# Substitutions in an antibody Fv designed against molybdenum-pterin-binding protein 2

A helical leucine, flanked in sequence by a glutamate and an aspartate, stands out in the site considered here on molybdenum-pterin-binding protein 2. The neighbouring strands and loops present a similar mixture of hydrophobic and charged side chains. The binder is an antibody Fv of 233 residues. All structures and binding effects described here are computed predictions, not experimental findings.

Target sequence: MTIQSINVRNQFRGTIKEIIEGPVLSEVDVTTPSGIVTSVITTRSVRELDLKPGREVIAFVKSTEVSIATL

Starting design: VH: QVQLVQSGAEVKKPGASVKVSCKASGYDSELKTINWVRQAPGQGLEWMGWIIIDYGVTNYAQKVQGRVTMTADTSTSTAYMDLRSLRSDDTAVYYCARKALDENGESVFVWGQGTTVTVSS VL: DIVMTQTPLSLSVTPGQPASISCKSSQSVQDGYGDSQLYWYLQKPGQPPQLLIYKATNRASGVPDRFSGSGSGTDFTLKISRVEAEDVGIYYCMQDFTLELTFGQGTKVEIK

The predicted pose of the binder on its target:
Amino acid sequence: MTIQSINVRNQFRGTIKEIIEGPVLSEVDVTTPSGIVTSVITTRSVRELDLKPGREVIAFVKSTEVSIATL
Amino acid sequence: QVQLVQSGAEVKKPGASVKVSCKASGYDSELKTINWVRQAPGQGLEWMGWIIIDYGVTNYAQKVQGRVTMTADTSTSTAYMDLRSLRSDDTAVYYCARKALDENGESVFVWGQGTTVTVSS
Amino acid sequence: DIVMTQTPLSLSVTPGQPASISCKSSQSVQDGYGDSQLYWYLQKPGQPPQLLIYKATNRASGVPDRFSGSGSGTDFTLKISRVEAEDVGIYYCMQDFTLELTFGQGTKVEIK
Repeated sequence: MTIQSINVRNQFRGTIKEIIEGPVLSEVDVTTPSGIVTSVITTRSVRELDLKPGREVIAFVKSTEVSIATL
Repeated sequence: QVQLVQSGAEVKKPGASVKVSCKASGYDSELKTINWVRQAPGQGLEWMGWIIIDYGVTNYAQKVQGRVTMTADTSTSTAYMDLRSLRSDDTAVYYCARKALDENGESVFVWGQGTTVTVSS
Repeated sequence: DIVMTQTPLSLSVTPGQPASISCKSSQSVQDGYGDSQLYWYLQKPGQPPQLLIYKATNRASGVPDRFSGSGSGTDFTLKISRVEAEDVGIYYCMQDFTLELTFGQGTKVEIK
């Protein structure tokens, strides 16, 4: 199966502010123009991608995972 | 032991398109990103962009923006780089590269063998 | 974009003599843990680039100890204590600190 197009319109360029590393999972906080975006990923991914505070990254989320509310 | 194997050499005329493939093995990572780098004869290495294979998220170098499309087929673990409207200065060796953990846990790039693309009349 | 500037662009070295290559980045490539995201590659004729040094100072697995990297932030140096015939090729510095990979222009090392 080829994925030619997925809905990833929600992309946030930013800089890693902090990484809170756990044995299996890590929290990665990214400073973006829209505020702090937080991701929880495997610690293996943190190491493989060489994620560190100060590095430029793209945080992204599928449109199906974005919630909208009104006041 | 990640390996990247690229498609064979191509000869194209100006104005044509070329599609280079890069097949990877050892997919243990949650996120997989393939970089594309080219090198014209006698010239240095030039980054073209990357694709996150599982999500199709791309980032292209400004110089090739609008002429390049990077795609992937997750069922075959193969990334593709499609370069359109070829010019003679697109003659180069095209490499794919991916970060992987070495035996010491350090993140380093693994490179494909390169694909020679020749653009001539 | 971070511009990587190598000097010299060409070196002709007597076998057994030292060589030194400079790489300067237009912006710091140092992360919040103090590591510089700077890499040195050797490209031999007809081959893909091979890693020599990662994070400015660390020798990659299998790389001879005659190769050493130094520097941090924006100014980096690769040294070869004794150049051998197998060291002929083009040396590149590369940064991956940002979302783009950028390379120096390359330094061609030849035996004279």

The prefixes H: and L: mark the binder's heavy and light chains, and target residues carry no prefix. Numbering is sequential along each chain and follows no antibody scheme. Each round makes a substitution in the template, meaning the best design so far.

At the start, the heavy chain meets the target helix at R47, E48 and L49, the leucine just described, and also covers I58 and F60. The light chain lies along the stretch from D50 to I58 and reaches R13.

## Round 1: H:N59Q

The binder bearing H:N59Q is predicted to perform much like the starting design. The asparagine in CDR-H2 forms a hydrogen bond with R13, whereas the longer glutamine only grazes that residue. The bond therefore seems to contribute little, and the template keeps its asparagine.

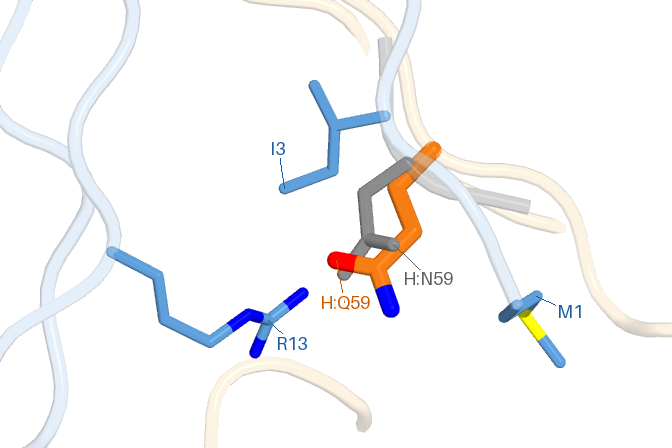
H:N59Q is shown with the old side chain in gray, the new one in orange, and target residues M1, I3 and R13 in blue. In every panel, a dashed line is a polar contact in that particular model; the text goes by what most predictions agree on, which may be fewer bonds.

## Round 2: H:D28R

For H:D28R, the model expects binding to rise. The aspartate in CDR-H1 scarcely reaches R44, but arginine packs against it despite their shared positive charge. Elsewhere, H:S29 gains contact with S45, H:E30 with T42, and H:K99 forms a hydrogen bond to the backbone of L49. Arginines can associate through their long stems and flat guanidinium groups, and the added packing plausibly outweighs the repulsion. This variant becomes the template.

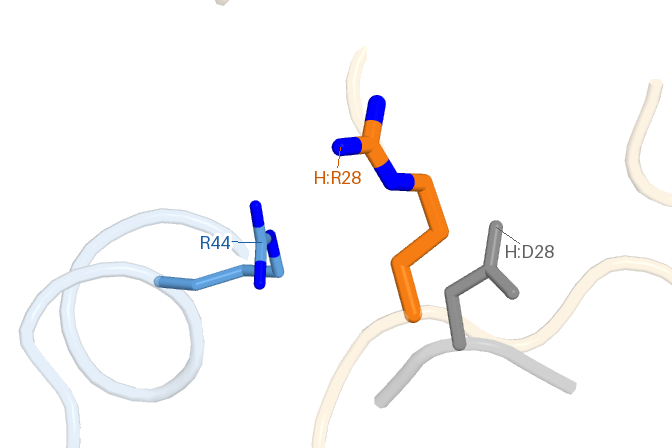
H:D28R is shown beside target residue R44.

## Round 3: L:Q37H

The model classifies L:Q37H as affinity-enhancing. Both glutamine and histidine at this CDR-L1 position rest against R55. The backbone of L:F97 gains a hydrogen bond to R55, while H:K99 loses its hydrogen bond and packing with L49, and L:D35 loses its salt bridge to K52. A flat imidazole ring may suit the arginine, but these mixed changes do not clearly explain the gain. The substitution is carried forward.

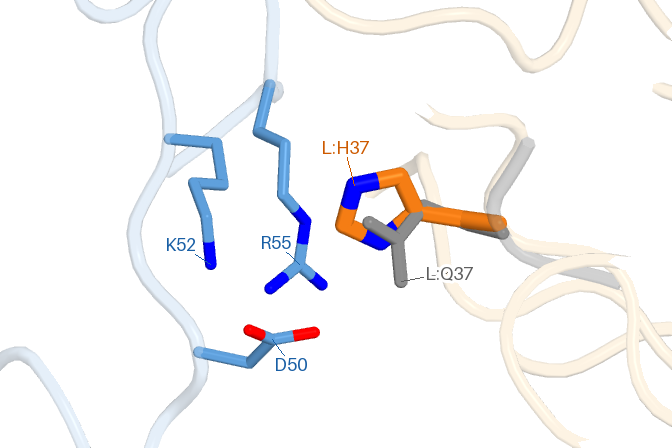
L:Q37H is shown with target residues D50, K52 and R55.

## Round 4: H:T33V

Grafting H:T33V onto the template improves its predicted grip on the target. Threonine in CDR-H1 makes only marginal contact with L49, whereas valine packs against it. The two side chains have nearly the same shape, so the likely benefit lies in offering the leucine a methyl group in place of a polar hydroxyl. Valine joins the template.

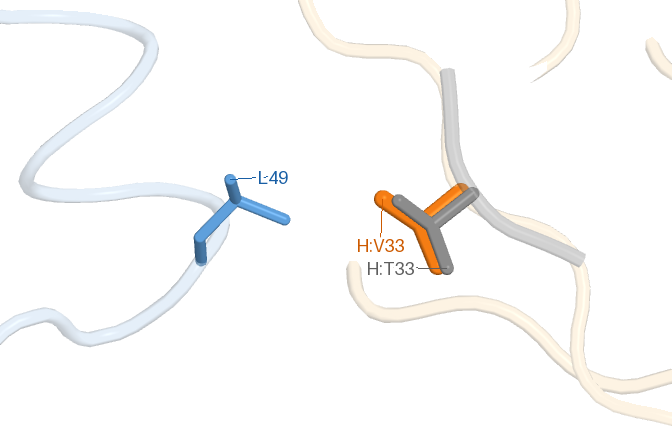
H:T33V is shown beside target residue L49.

## Round 5: H:V33L

Carrying H:V33L, the binder is predicted to underperform the template. Although larger than valine, leucine keeps only a glancing contact with L49. Hydrophobicity alone thus appears insufficient, and valine's branching close to the backbone may place its methyl groups better. The template retains valine.

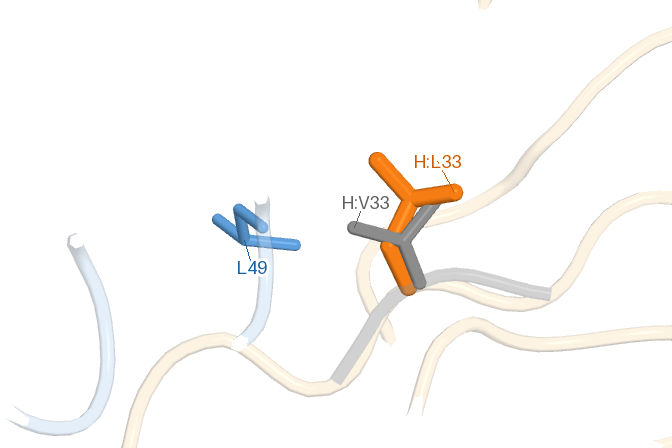
H:V33L is shown beside target residue L49.

## Round 6: L:L99F

The binder bearing L:L99F falls far below the template in predicted binding. Leucine in CDR-L3 lies against R13, E56, V57 and I58, and phenylalanine touches the same residues, so the contacts do not account for the large loss. One possibility is that a rigid ring fits this strand surface less well than a branched aliphatic chain. Leucine stays.

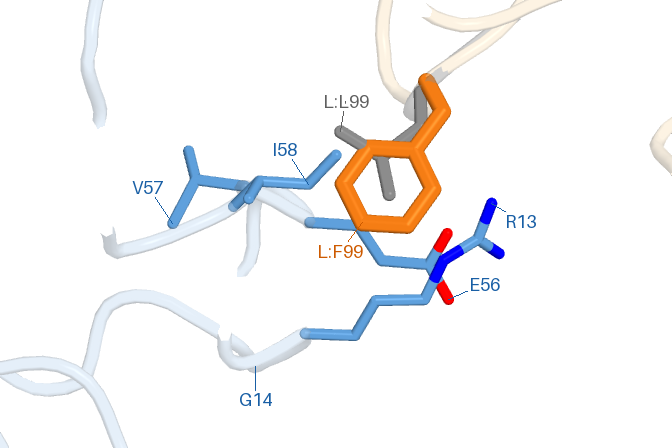
L:L99F is shown with target residues R13, G14, E56, V57 and I58.

## Round 7: L:D96W

For L:D96W, the model expects binding to fall. This CDR-L3 position forms a hydrogen bond to R55 through its own backbone with either side chain. New hydrogen bonds link H:T74 to I3 and both L:F97 and L:L99 to E56, and H:K99 no longer sits near the like charge of R55. These apparently helpful changes leave the decline unexplained, although removing a negative charge near R55 may be costly. The substitution is set aside.

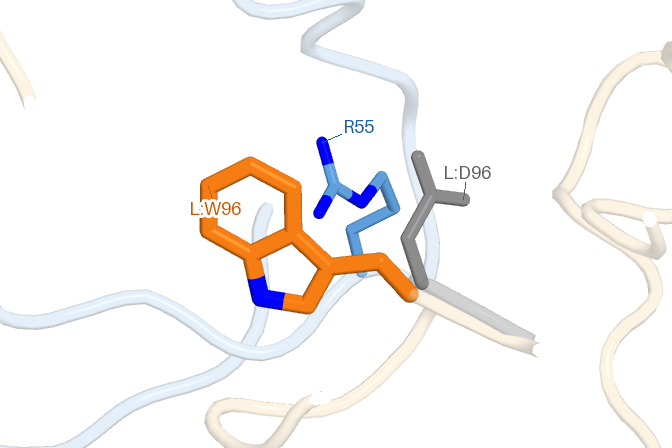
L:D96W is shown beside target residue R55.

## Round 8: L:L99Y

The prediction for L:L99Y places it in the affinity-reducing class. Tyrosine preserves the packing against R13, E56, V57 and I58, and adds a hydrogen bond to R13 and a main-chain hydrogen bond with E56. H:N59 also gains contact with I58, and L:T98 with E56. These additions may explain why tyrosine fares less badly than phenylalanine, yet both results suggest that an aromatic ring fits poorly here. The template is unchanged.

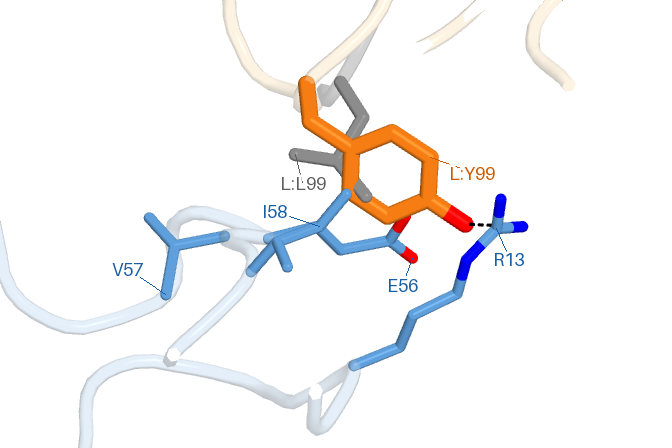
L:L99Y is shown with target residues R13, E56, V57 and I58.

## Round 9: L:Y33D

Introducing L:Y33D into the template leaves its modelled grip about the same. The tyrosine in CDR-L1 rests on K52 and P53, and aspartate exchanges that packing for a salt bridge with K52. The two ways of engaging this target loop appear to be of similar value. The template keeps tyrosine.

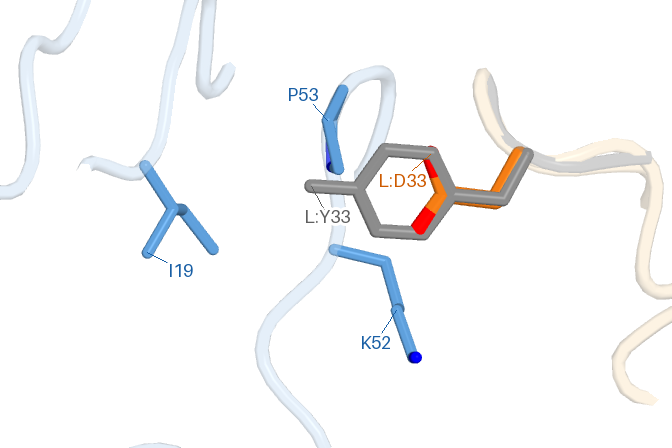
L:Y33D is shown with target residues I19, K52 and P53.

## Round 10: L:F97L

With L:F97L, the Fv is expected to bind less well than the template. Phenylalanine in CDR-L3 covers G54 and R55, and its backbone forms a hydrogen bond to R55. Leucine packs only against R55, and its backbone bonds to E56 instead. L:T98 and L:L99 also gain contacts with E56, while L:D96 comes close to the like charge of D50. A broad ring may be better at covering the backbone exposed at G54, and phenylalanine is retained.

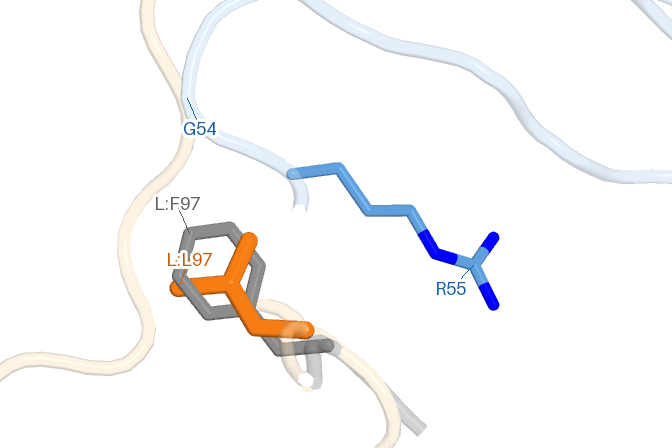
L:F97L is shown with target residues G54 and R55.

## Round 11: H:I52M

The binder bearing H:I52M underperforms the template in the prediction. Both side chains at this CDR-H2 position lie against F60, so the contacts offer no explanation. Isoleucine may simply give the ring a firmer surface than flexible methionine does. It remains in the template.

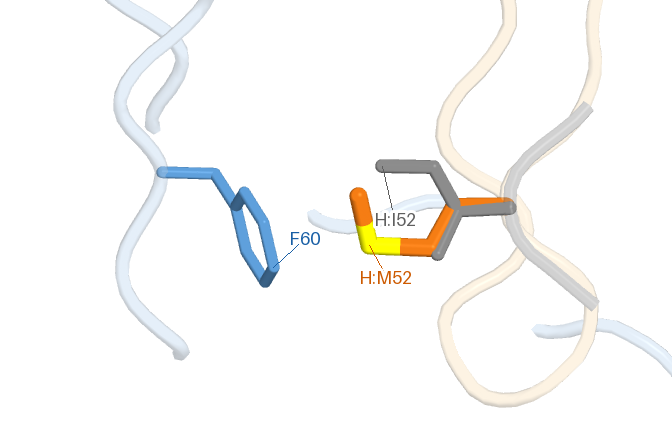
H:I52M is shown beside target residue F60.

## Round 12: H:R28E

For H:R28E, the model expects weaker binding. Glutamate complements the charge of R44 but hardly touches it, so the packing made by arginine is lost. At S45, H:E30 gains contact while H:L31 loses it. Both acidic residues tried here fare worse than arginine, which suggests that reaching and packing against R44 matters more than opposing its charge. Arginine stays.

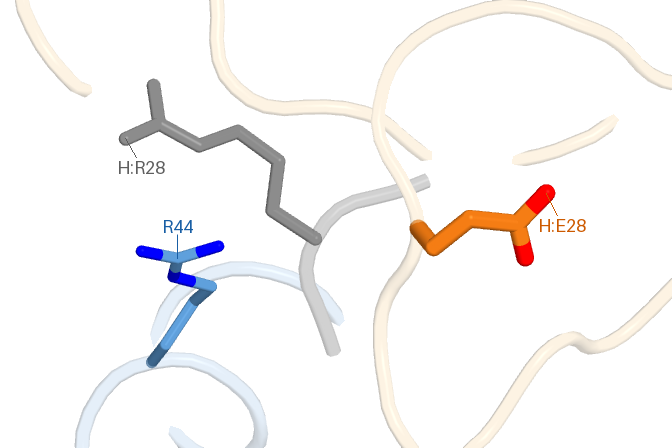
H:R28E is shown beside target residue R44.

## Round 13: L:F97D

The L:F97D mutant is computed to be affinity-reducing. Aspartate forms a salt bridge with R55 but gives up the packing against G54 and R55 and the backbone hydrogen bond. L:D96 also pairs with R55, L:D31 packs against it, and H:K99 bonds to the backbone of L49, while H:V33 loses contact with L49. Taken with L:F97L, this suggests that coverage by the ring is worth more than added charge pairing. The variant is not carried forward.

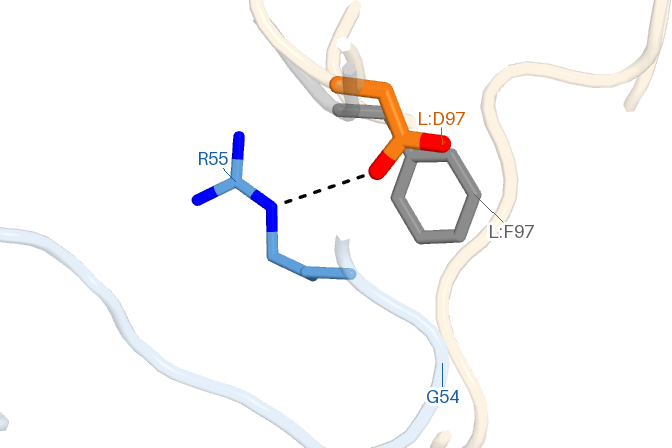
L:F97D is shown with target residues G54 and R55.

## Round 14: H:L31N

Placing H:L31N in the template loosens its predicted hold on the target. Leucine in CDR-H1 spans S45 and L49, a helical turn apart, whereas asparagine meets only L49. H:E30 also loses its hydrogen bond to the backbone of T42, and L:D96 approaches the like charge of D50. A polar amide probably suits this face of the helix poorly, and leucine is kept.

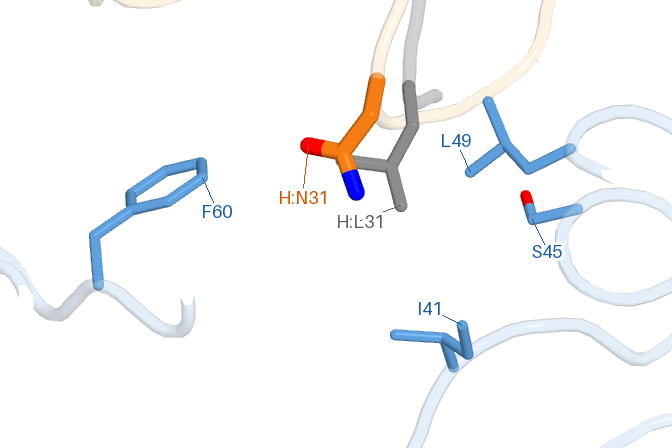
H:L31N is shown with target residues I41, S45, L49 and F60.

## Round 15: H:V33Y

Carrying H:V33Y, the binder is predicted to bind far less well than the template. Tyrosine still packs against L49, but H:L31 loses contact with S45. A salt bridge from L:D96 to R55 and a hydrogen bond from the backbone of L:L99 to E56 appear without rescuing the design. The bulky ring may displace the neighbouring part of CDR-H1, consistent with valine also outperforming the larger leucine. Valine remains.

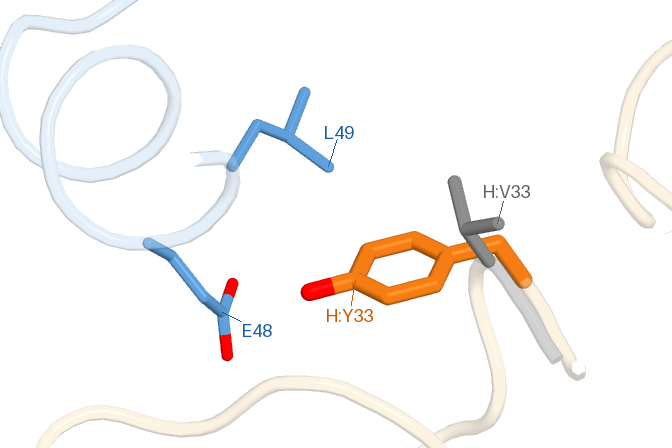
H:V33Y is shown with target residues E48 and L49.

## Round 16: H:E30W

The binder bearing H:E30W trails the template by a wide margin in modelled binding. Glutamate packs against T42 and forms a hydrogen bond to its backbone, whereas tryptophan does neither and merely brushes R44. H:L31 also loses contact with S45, and H:V33 with L49, suggesting that the large indole unseats CDR-H1 from the helix. The template keeps glutamate.

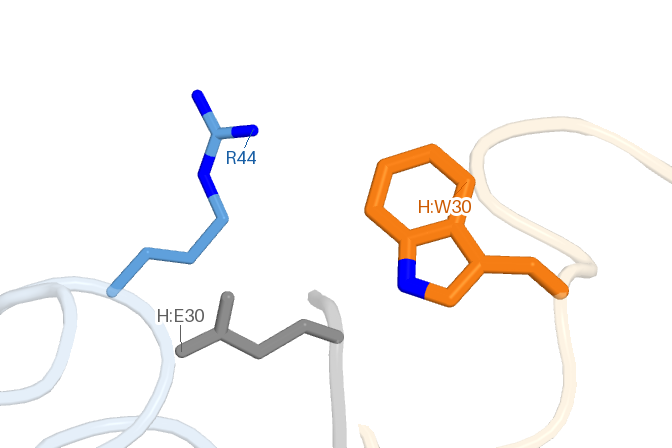
H:E30W is shown beside target residue R44, with the old binder laid onto the new pose.

## The design carrying H:D28R/H:T33V/L:Q37H

The best design overall is H:D28R/H:T33V/L:Q37H. It is predicted to bind far better than the starting Fv, although its interface is modelled with only moderate confidence.

Final design: VH: QVQLVQSGAEVKKPGASVKVSCKASGYRSELKVINWVRQAPGQGLEWMGWIIIDYGVTNYAQKVQGRVTMTADTSTSTAYMDLRSLRSDDTAVYYCARKALDENGESVFVWGQGTTVTVSS VL: DIVMTQTPLSLSVTPGQPASISCKSSQSVQDGYGDSHLYWYLQKPGQPPQLLIYKATNRASGVPDRFSGSGSGTDFTLKISRVEAEDVGIYYCMQDFTLELTFGQGTKVEIK

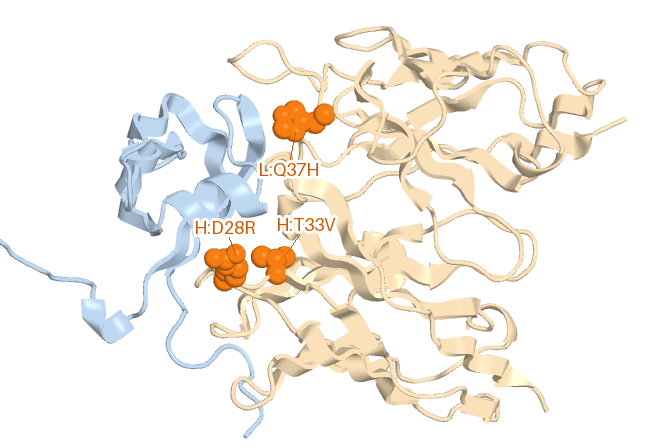
The whole final complex is shown with the target in pale blue, the binder in pale orange, and the side chains of H:D28R/H:T33V/L:Q37H as orange spheres.

## What the predictions favor

Along the target helix, the predictions favor a closely fitted CDR-H1. H:R28 supplies a long side chain that reaches R44, H:E30 bonds to the backbone of T42, H:L31 lays an aliphatic surface across S45 and L49, and H:V33 offers L49 a small, branched, nonpolar partner.

Along the strands, they favor rings at L:H37 and L:F97 against R55, with the phenylalanine also covering G54. Branched aliphatic side chains are preferred at L:L99, against R13 and E56 to I58, and at H:I52, against F60. H:N59 tolerates glutamine and L:Y33 tolerates aspartate, without a predicted gain from either.

The predictions argue most strongly against aromatic bulk in place of H:E30, H:V33 or L:L99. They also disfavor tryptophan at L:D96, methionine at H:I52, asparagine at H:L31, and leucine at H:V33 or L:F97. Although the site is rich in arginine, acidic replacements for H:R28 or L:F97 lower predicted binding, apparently because they sacrifice packing that charge alone does not repay.